# Mutations at the interface of a nanobody and an AcrR family regulator

The starting design is a nanobody (VHH) modelled against an AcrR family transcriptional regulator from Micrococcales, possibly one domain of it.

Target sequence: MSLIKDDGNDADAPEPDAPAPKHRRRGEDLEIALLDAAWEEFKAVGFYDLTIDAVAQRAGTSRAVLYRRWPGKVELVAAAARHVILKGRGPAPEPTGSLREDLIEMMRWANRTDVRTLIDATQHVGIYLAGEGLTFADIRQLFMQGRPVRSFSPIELAVQRGEVDPRNVTARTASLPFDLFRHEVILNAQPLSDETINEIVDDIVLPLLTRKRDDA

Starting nanobody: QVQLQESGGGLVQAGGSLRLSCAASGHTESIASMGWFRQAPGKEREFVGAIEVLTGETSYADSVKDRFTISRDNAKNTVYLEMNNLKPEDTAVYYCAARLAYFSFDGFPYYEYYWGQGTQVTVSS

Predicted complex (target, then binder):
């Protein structure tokens, strides 16, 4: 893809003879390139030395293109961290009809991102956000504005088939498998073993989600 | 935060029809699906049906799927439940539910579930 920017301007110019809109392209491919460049710059110089100008130069574009998409360095690096984590995992697993198997497969899927990337993204970005007086919750809304996640959710599907009482599903219980996954990665600096995944699912998450309610 | 308000419940004779509405307000842009659950006296809360915001795909519990229809007005963030050929066993409190879905910075899918306060539907024989 050619980088067709004039001095300081923010828009990508069309390529000569580009096919009509197939679309290029283009917004999504550009966004991926910008996020890759931001992550590479983060790895090279760290958060405090990272500048929007340096990211723009690495991506072959202007700083105005970056500012149009991310208001500042914090938002850009958070988006880049998310991008590289998801890129490392690939497509999410398909539902199996079993909550237990779906939770196990989701945790195996989460394991596909290498440990250094997970530690860099969760720990080092978090320290920088805290220094700015921010938390990951403060920027979570930005991530909510993308496409909605695919409709399958192991927990929602289990509720629909009657395996889980919906009153057992709270923000805490729904996030718990991932909270525990993140803790284990940070603690051990290794991917989770199948034994640890099975303990989390069988001994903690399933009992909490599948417990019976007394007023049914 | 998201708030859900149901309306349209009431008393209806068996074989009749009723339409429930649920309006979502607040931070609604990340709602991935909306739907309905019901809870009859002495029974567990059970799934009735849902609609996916992005695709429009619907799903229904087997007990209602030929009689109930879910639709959504995207502009108003409102979901409807059209209930036809109602039976006494459809008597329940009907709860609107919204599932928000998003990714955190660290790439995990996070789910938040929001519930309305419920609306009573009573089907007399």
């Amino acid at each position: 893809m050619s980088l067709i920017k004039d001095d300081g301007n923010d828009a990508d110019a069309p390529e000569p003879d580009a096919p009509a809109p197939k679309h290029r392209r283009r917004g999504e491919d550009l966004e991926i390139a910008l996020l890759d460049a931001a992550w590479e710059e983060f790895k090279a110089v760290g958060f405090y030395d990272l500048t929007i100008d340096a990211v723009a130069q690495r991506a072959g574009t202007s700083r105005a293109v970056l500012y149009r998409r991310w208001p500042g360095k914090v938002e850009l690096v958070a988006a880049a961290a998310r991008h590289v984590i998801l890129k490392g995992r690939g497509p999410a697993p398909e539902p199996t009809g079993s909550l237990r198997e779906d939770l196990i497969e989701m945790m195996r899927w989460a394991n596909r991102t290498d440990v250094r990337t997970l530690i860099d993204a969760t720990q080092h970005v978090g320290i920088y956000l805290a220094g700015e007086g921010l938390t990951f919750a403060d920027i979570r809304q930005l991530f909510m504005q993308g496409r909605p996640v695919r409709s399958f959710s192991p927990i929602e599907l289990a509720v629909q088939r009657g395996e889980v009482d919906p009153r057992n599903v709270t923000a805490r219980t729904a996030s718990l498998p991932f909270d525990l996954f993140r803790h284990e990665v940070i603690l051990n600096a290794q991917p989770l073993s199948d034994e640890t995944i099975n303990e989390i699912v069988d001994d903690i998450v399933l009992p909490l989600l599948t417990r019976k309610r007394d007023d049914a | 935060q998201v708030q859900l308000q149901e309306s349209g419940g009431g008393l209806v004779q068996a074989g009749g029809s009723l339409r429930l509405s649920c309006a979502a307000s607040g931070h609604t842009e990340s709602i991935a699906s909306m739907g309905w659950f019901r809870q009859a006296p002495g029974k567990e809360r059970e799934f009735v049906g849902a609609i996916e915001v992005l695709t429009g795909e619907t799903s229904y519990a087997d007990s209602v799927k030929d009689r109930f229809t879910i639709s959504r007005d995207n502009a108003k963030n409102t979901v409807y439940l059209e209930m036809n050929n109602l039976k006494p066993e459809d008597t329940a409190v009907y709860y609107c539910a919204a599932r928000l879905a998003y990714f955190s910075f660290d790439g995990f899918p996070y789910y938040e579930y929001y519930w309305g306060q419920g609306t009573q539907v009573t089907v007399s024989s």

Residues are numbered sequentially along each chain, without an antibody numbering scheme. The nanobody sits mainly on CDR3, with F105 against target A121, T122, F136 and F143, and F108 against a patch that includes target F178 and F181. Binder R99 and D106 form salt bridges with target E156 and R182, respectively, while framework residues rest on target V159, Q160, P166 and R167.

All structures and effects described here come from computational prediction, and none is measured. Each candidate adds binder mutations to the current lead, initially the starting design, and is compared with it.

## CDR2 and the flanks of CDR3

When E52D and E112K are introduced, the predicted complex is far weaker. In CDR2, E52 lies near the like charge of target E156, while E112 in CDR3 has no persistent contact. The candidate cannot be placed reliably, and these contacts do not explain why. It is set aside.

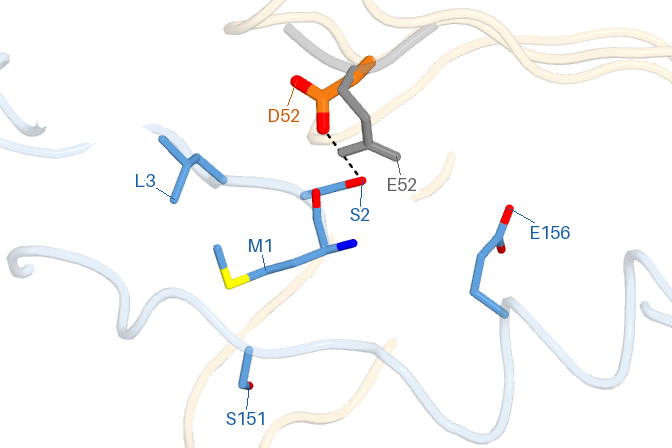
E52D near target S151 and E156, with the old side chain gray, the new one orange and target residues blue. The close-ups each come from a single predicted structure, whose polar contacts are dashed; the discussion ignores those that don't recur across predictions.

In a word, the prediction for Y102D with E112L is worse, and by a wide margin. Y102 lies against target R140 and M144, packing that a short aspartate probably cannot supply. E112 has no steady partner to lose. No dependable pose emerges, and the starting design remains the lead.

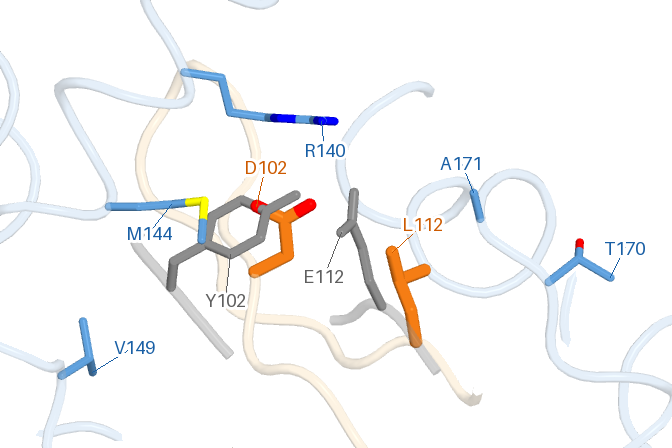
Y102D and E112L with target R140, M144, T170 and A171.

The A101D, Y111F form is predicted to grip the target more tightly. Position 101 only grazes target V149 before and after. Y111 rests on target S153, whereas F111 packs against I155, E156 and V169, suggesting that a ring without a hydroxyl suits this partly hydrophobic patch. Binder R45, D106 and Y110 also gain hydrogen bonds, although Y110 loses its bond to target R182. Neither mutation is isolated, and both pass into the new lead.

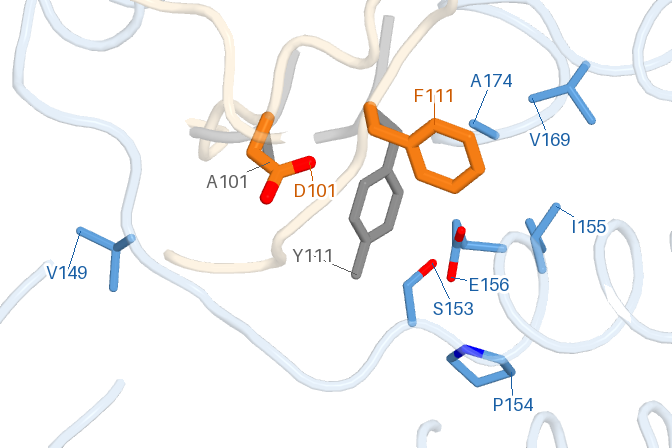
Y111F and A101D with target V149, S153, I155, E156 and V169.

## The centre of CDR3 and its surroundings

In the presence of F108A and Y110E, predicted binding appears greatly diminished. In the lead, F108 packs against target W109 and F178, and Y110 hydrogen-bonds to target R140 while covering A174 and S175. Removing both rings plausibly costs too much buried surface. The candidate has no reliable pose and is dropped.

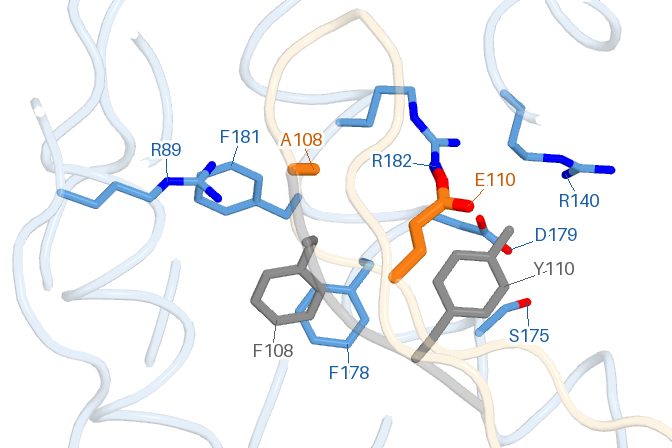
Y110E and F108A with target R140, S175, F178 and F181.

For this binder, F105V with Y113W is computed to hinder binding severely. F105 occupies a pocket of target A81, A121, T122, V125 and F136, which valine may underfill. Tryptophan could crowd the contact of Y113 with target P166 and V169. Without a trustworthy pose these remain inferences, and the lead stands.

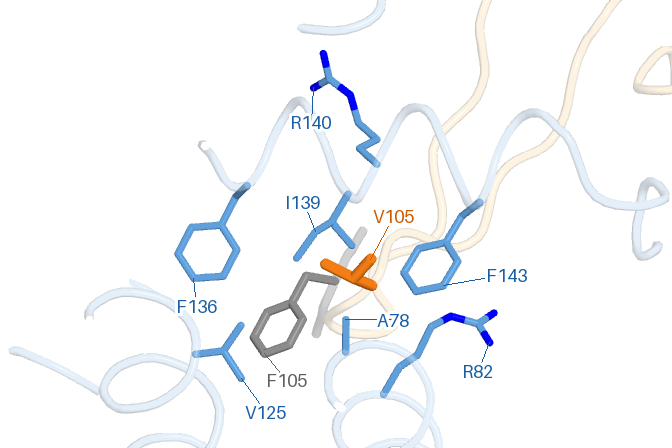
F105V overlaid on the earlier design's pose, with target V125, F136, I139 and F143.

By the model's reckoning, the E29I, F111Y variant is a far weaker binder than the current lead. E29 in CDR1 only brushes target G146, while F111Y returns a hydroxyl to the ring that meets target I155, E156 and V169. Since the starting design accommodates Y111, that reversion alone hardly explains why no convincing pose is found. Neither mutation is kept.

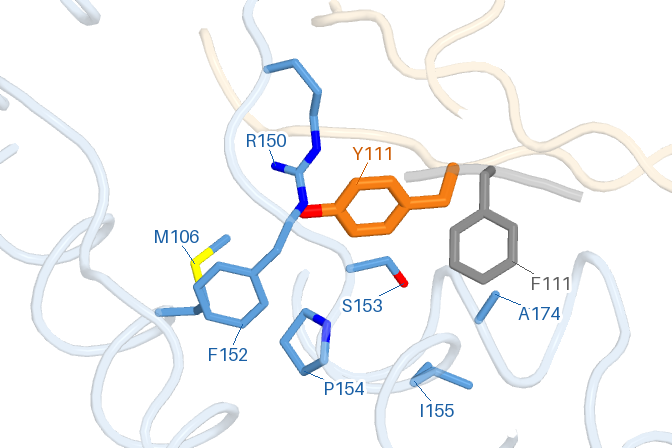
F111Y with target F152, S153, P154 and I155.

When L100Y and P109S are introduced, the predicted complex is tighter. L100 skims target M144, and Y100 has no steady contact. Position 109 trades light contact with target S151 and F152 for equally light contact with V149 and F178. Binder F105 regains target F143, although some other contacts lapse. The direct contacts do not explain the gain, which may reflect altered loop geometry. This candidate becomes the current lead.

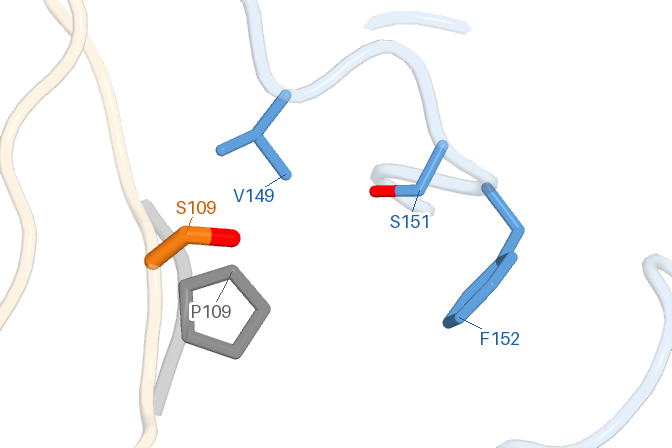
P109S with target V149, S151 and F152.

The predicted verdict on F105A with G107F is, in a word, worse. F105 packs against target A121, T122, V125, I139 and F143, whereas alanine scarcely reaches T122 and F143. F107 adds packing on target A81, R82, I85 and F143, where glycine offers little, but the pose shifts. The new ring apparently does not replace the old one, and the pair is discarded.

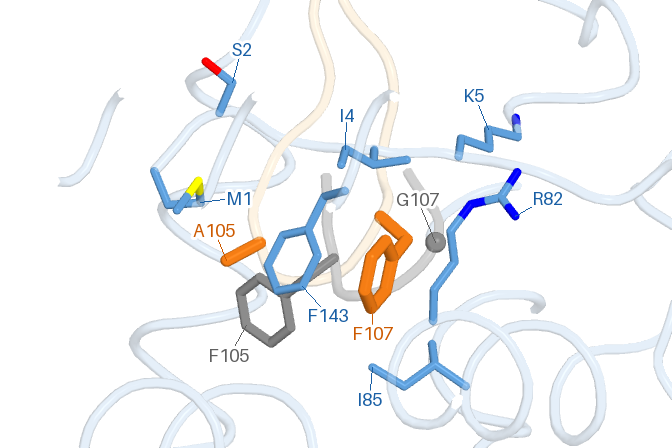
F105A and G107F with target R82, I85 and F143.

## Around the target's arginines

The E57Q, F111R form is expected to grip the target far less tightly. E57Q removes the CDR2 charge that pairs with target R150, and F111R puts a charge where the ring meets target I155, E156 and V169. Either could be costly. The model finds no reliable placement, and the lead is unchanged.

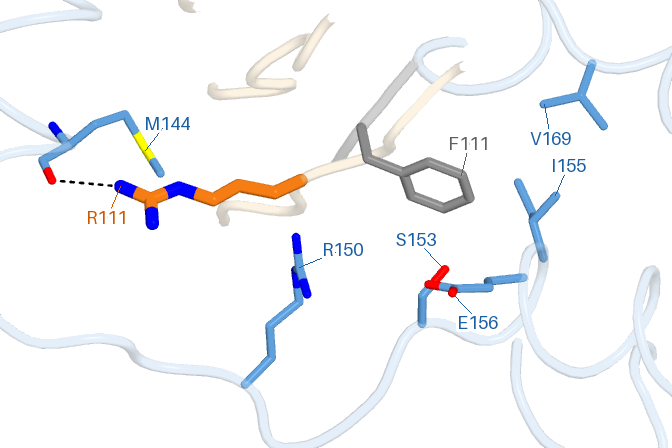
F111R with target R150, I155, E156 and V169.

In the presence of E52D and S104T, predicted binding appears essentially unaffected. D52 only grazes target R147 and R150, whereas E52 packs on R150. T104 preserves the backbone hydrogen bond from position 104 to target R82. The pair is not adopted, but its tolerance suggests that E52D alone does not account for the earlier loss with E112K.

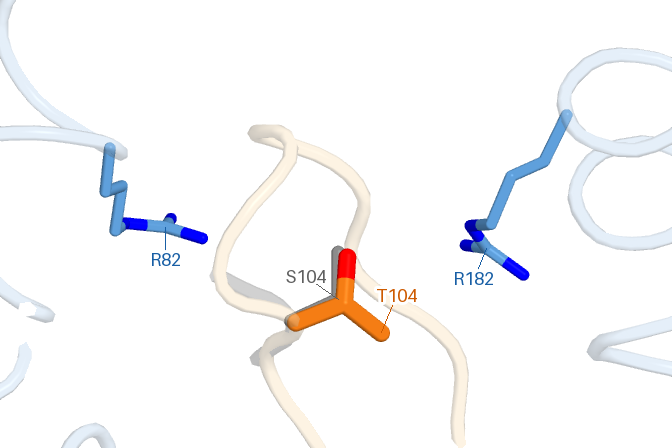
S104T with target R82 and R182.

For this binder, S104Y with Y113H hinders predicted binding. Y104 lies against target R182 and lacks the backbone bond to R82. H113 keeps only a trace of the packing of Y113 on target V159 and P166, and binder E112 loses its packing on target T170 and A171. These losses seem to outweigh new contacts with target I85, and the lead is retained.

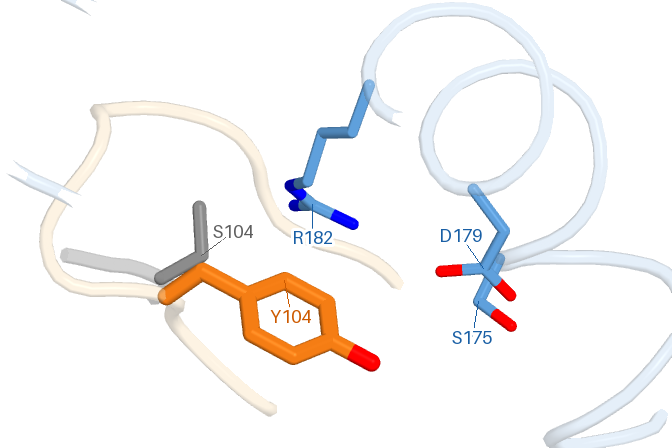
S104Y with target S175, D179 and R182.

The model rates the E52Q, D106Y variant a much weaker binder than the current lead. Q52 no longer contacts target R150. D106 has a salt bridge to target R182 and a backbone bond to R89. Y106 instead packs on target L118, I119, T122, R182 and I186 and hydrogen-bonds to T122, in a shifted pose. Added packing apparently fails to compensate, and neither mutation is retained.

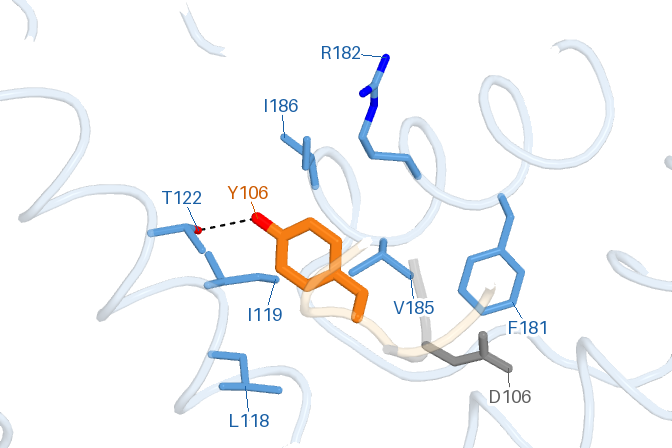
D106Y with target L118, I119, T122, R182 and I186, the old binder overlaid on the new pose.

When Y102W and S104M are introduced, the modelled complex is weaker. W102 keeps the contact with target R140 and adds M144. M104 also lies on R140, but lacks serine's backbone bond to target R82, and binder E112 loses its hydrogen bond to target A171. Bulk at position 104 may disturb the loop. The candidate is set aside.

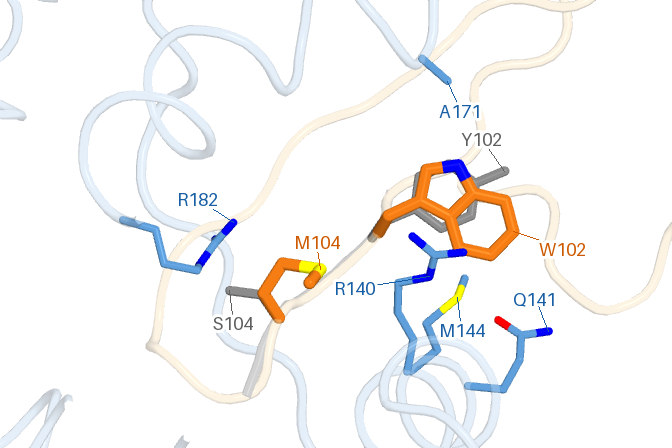
Y102W and S104M with target R140, Q141 and M144.

## Hydrophobic and polar contacts of the loops

In brief, F105L with E112K is predicted to be worse. L105 packs only on target F136, leaving the broader pocket that phenylalanine fills. E112, which in this lead rests on target T170 and A171 and hydrogen-bonds to the A171 backbone, gives way to a lysine with no steady contact. Both losses may contribute, and the lead holds.

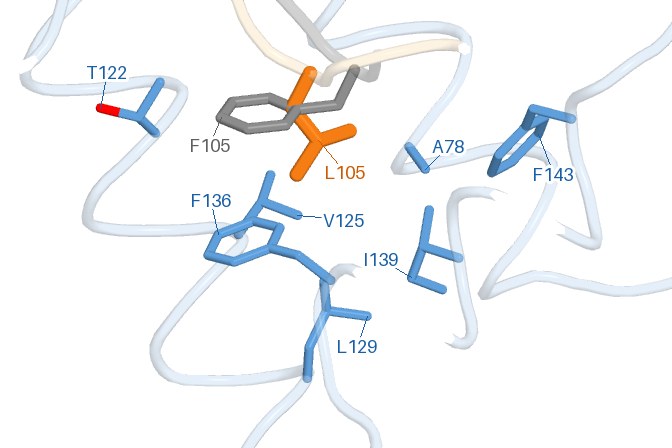
F105L with target T122, V125, F136, I139 and F143.

The E52H, S104L form is computed to grip the target much less tightly. Histidine replaces the acid beside target R150, and leucine enlarges the residue whose backbone bonds to target R82. No credible pose is obtained, so the cause is uncertain, although the result fits the other bulky residues tried at 104. The pair is dropped.

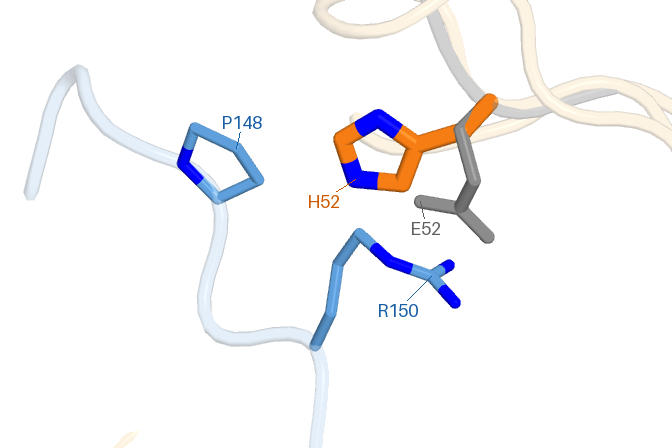
E52H overlaid on the earlier design's pose, with target P148 and R150.

With F108L and S109K present, predicted binding appears diminished. F108 covers target R89, A110, F178 and F181, while L108 meets only W109 and F178. K109 forms a salt bridge to target E156, which serine does not contact, and binder D106 gains one to target R89. The added charge pairs seem not to repay the lost aromatic packing, and the lead stays.

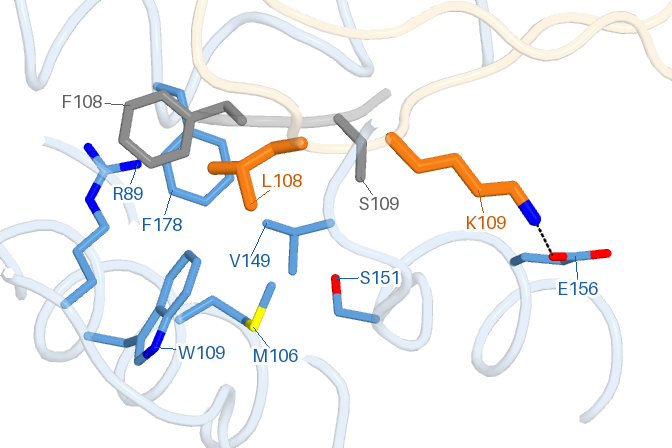
F108L and S109K with target R89, W109, E156 and F178.

For this binder, F103L with D106R is predicted to hinder binding strongly. F103 packs on target F143 and V149, but L103 only brushes M144. R106 keeps the backbone bond to target R89 and packs on F181, yet loses the R182 salt bridge and brings a like charge near R89. Repulsion and reduced packing may both matter, and neither mutation is carried forward.

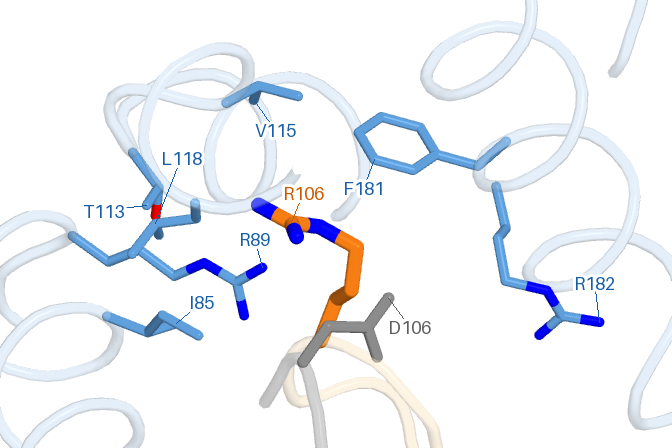
D106R with target R89, F181 and R182.

## The interface as a whole

The best design carries L100Y, A101D, P109S and Y111F. Its modelled interface is confident, and it is predicted to bind far better than the starting design.

Best design: QVQLQESGGGLVQAGGSLRLSCAASGHTESIASMGWFRQAPGKEREFVGAIEVLTGETSYADSVKDRFTISRDNAKNTVYLEMNNLKPEDTAVYYCAARYDYFSFDGFSYFEYYWGQGTQVTVSS

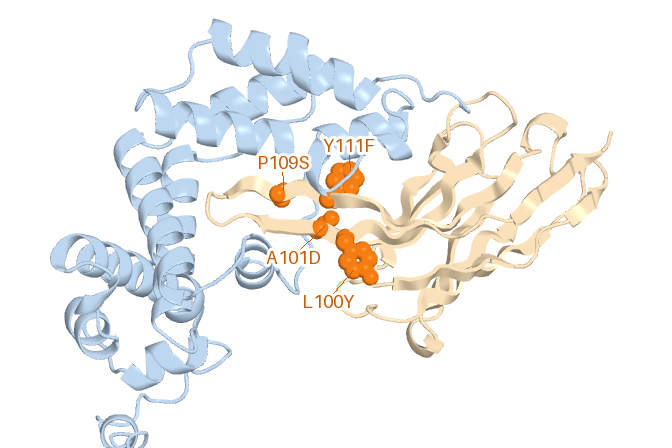
The final complex, with the target pale blue, the binder pale orange and side chains that differ from the start as orange spheres.

Because mutations come in pairs, preferences at single positions are inferred. The predictions favor a CDR3 rich in aromatic rings: F105 in the target pocket of A121, T122, V125, I139 and F143, F108 against target F178 and F181, and F111 against target I155 and V169. Binder Y102, F103, Y110 and Y113 extend this packing, with the framework supporting it around target P166.

Among polar contacts, the predictions favor keeping binder D106 beside target R182, E57 and an acid at 52 near target R150, R99 beside target E156, and E112 at the target A171 backbone. Position 104 appears to suit a small serine or threonine whose backbone bonds to target R82. They disfavor shrinking the rings at 105 and 108, adding bulk at 104, and placing positive charge at 106, 111 or 112.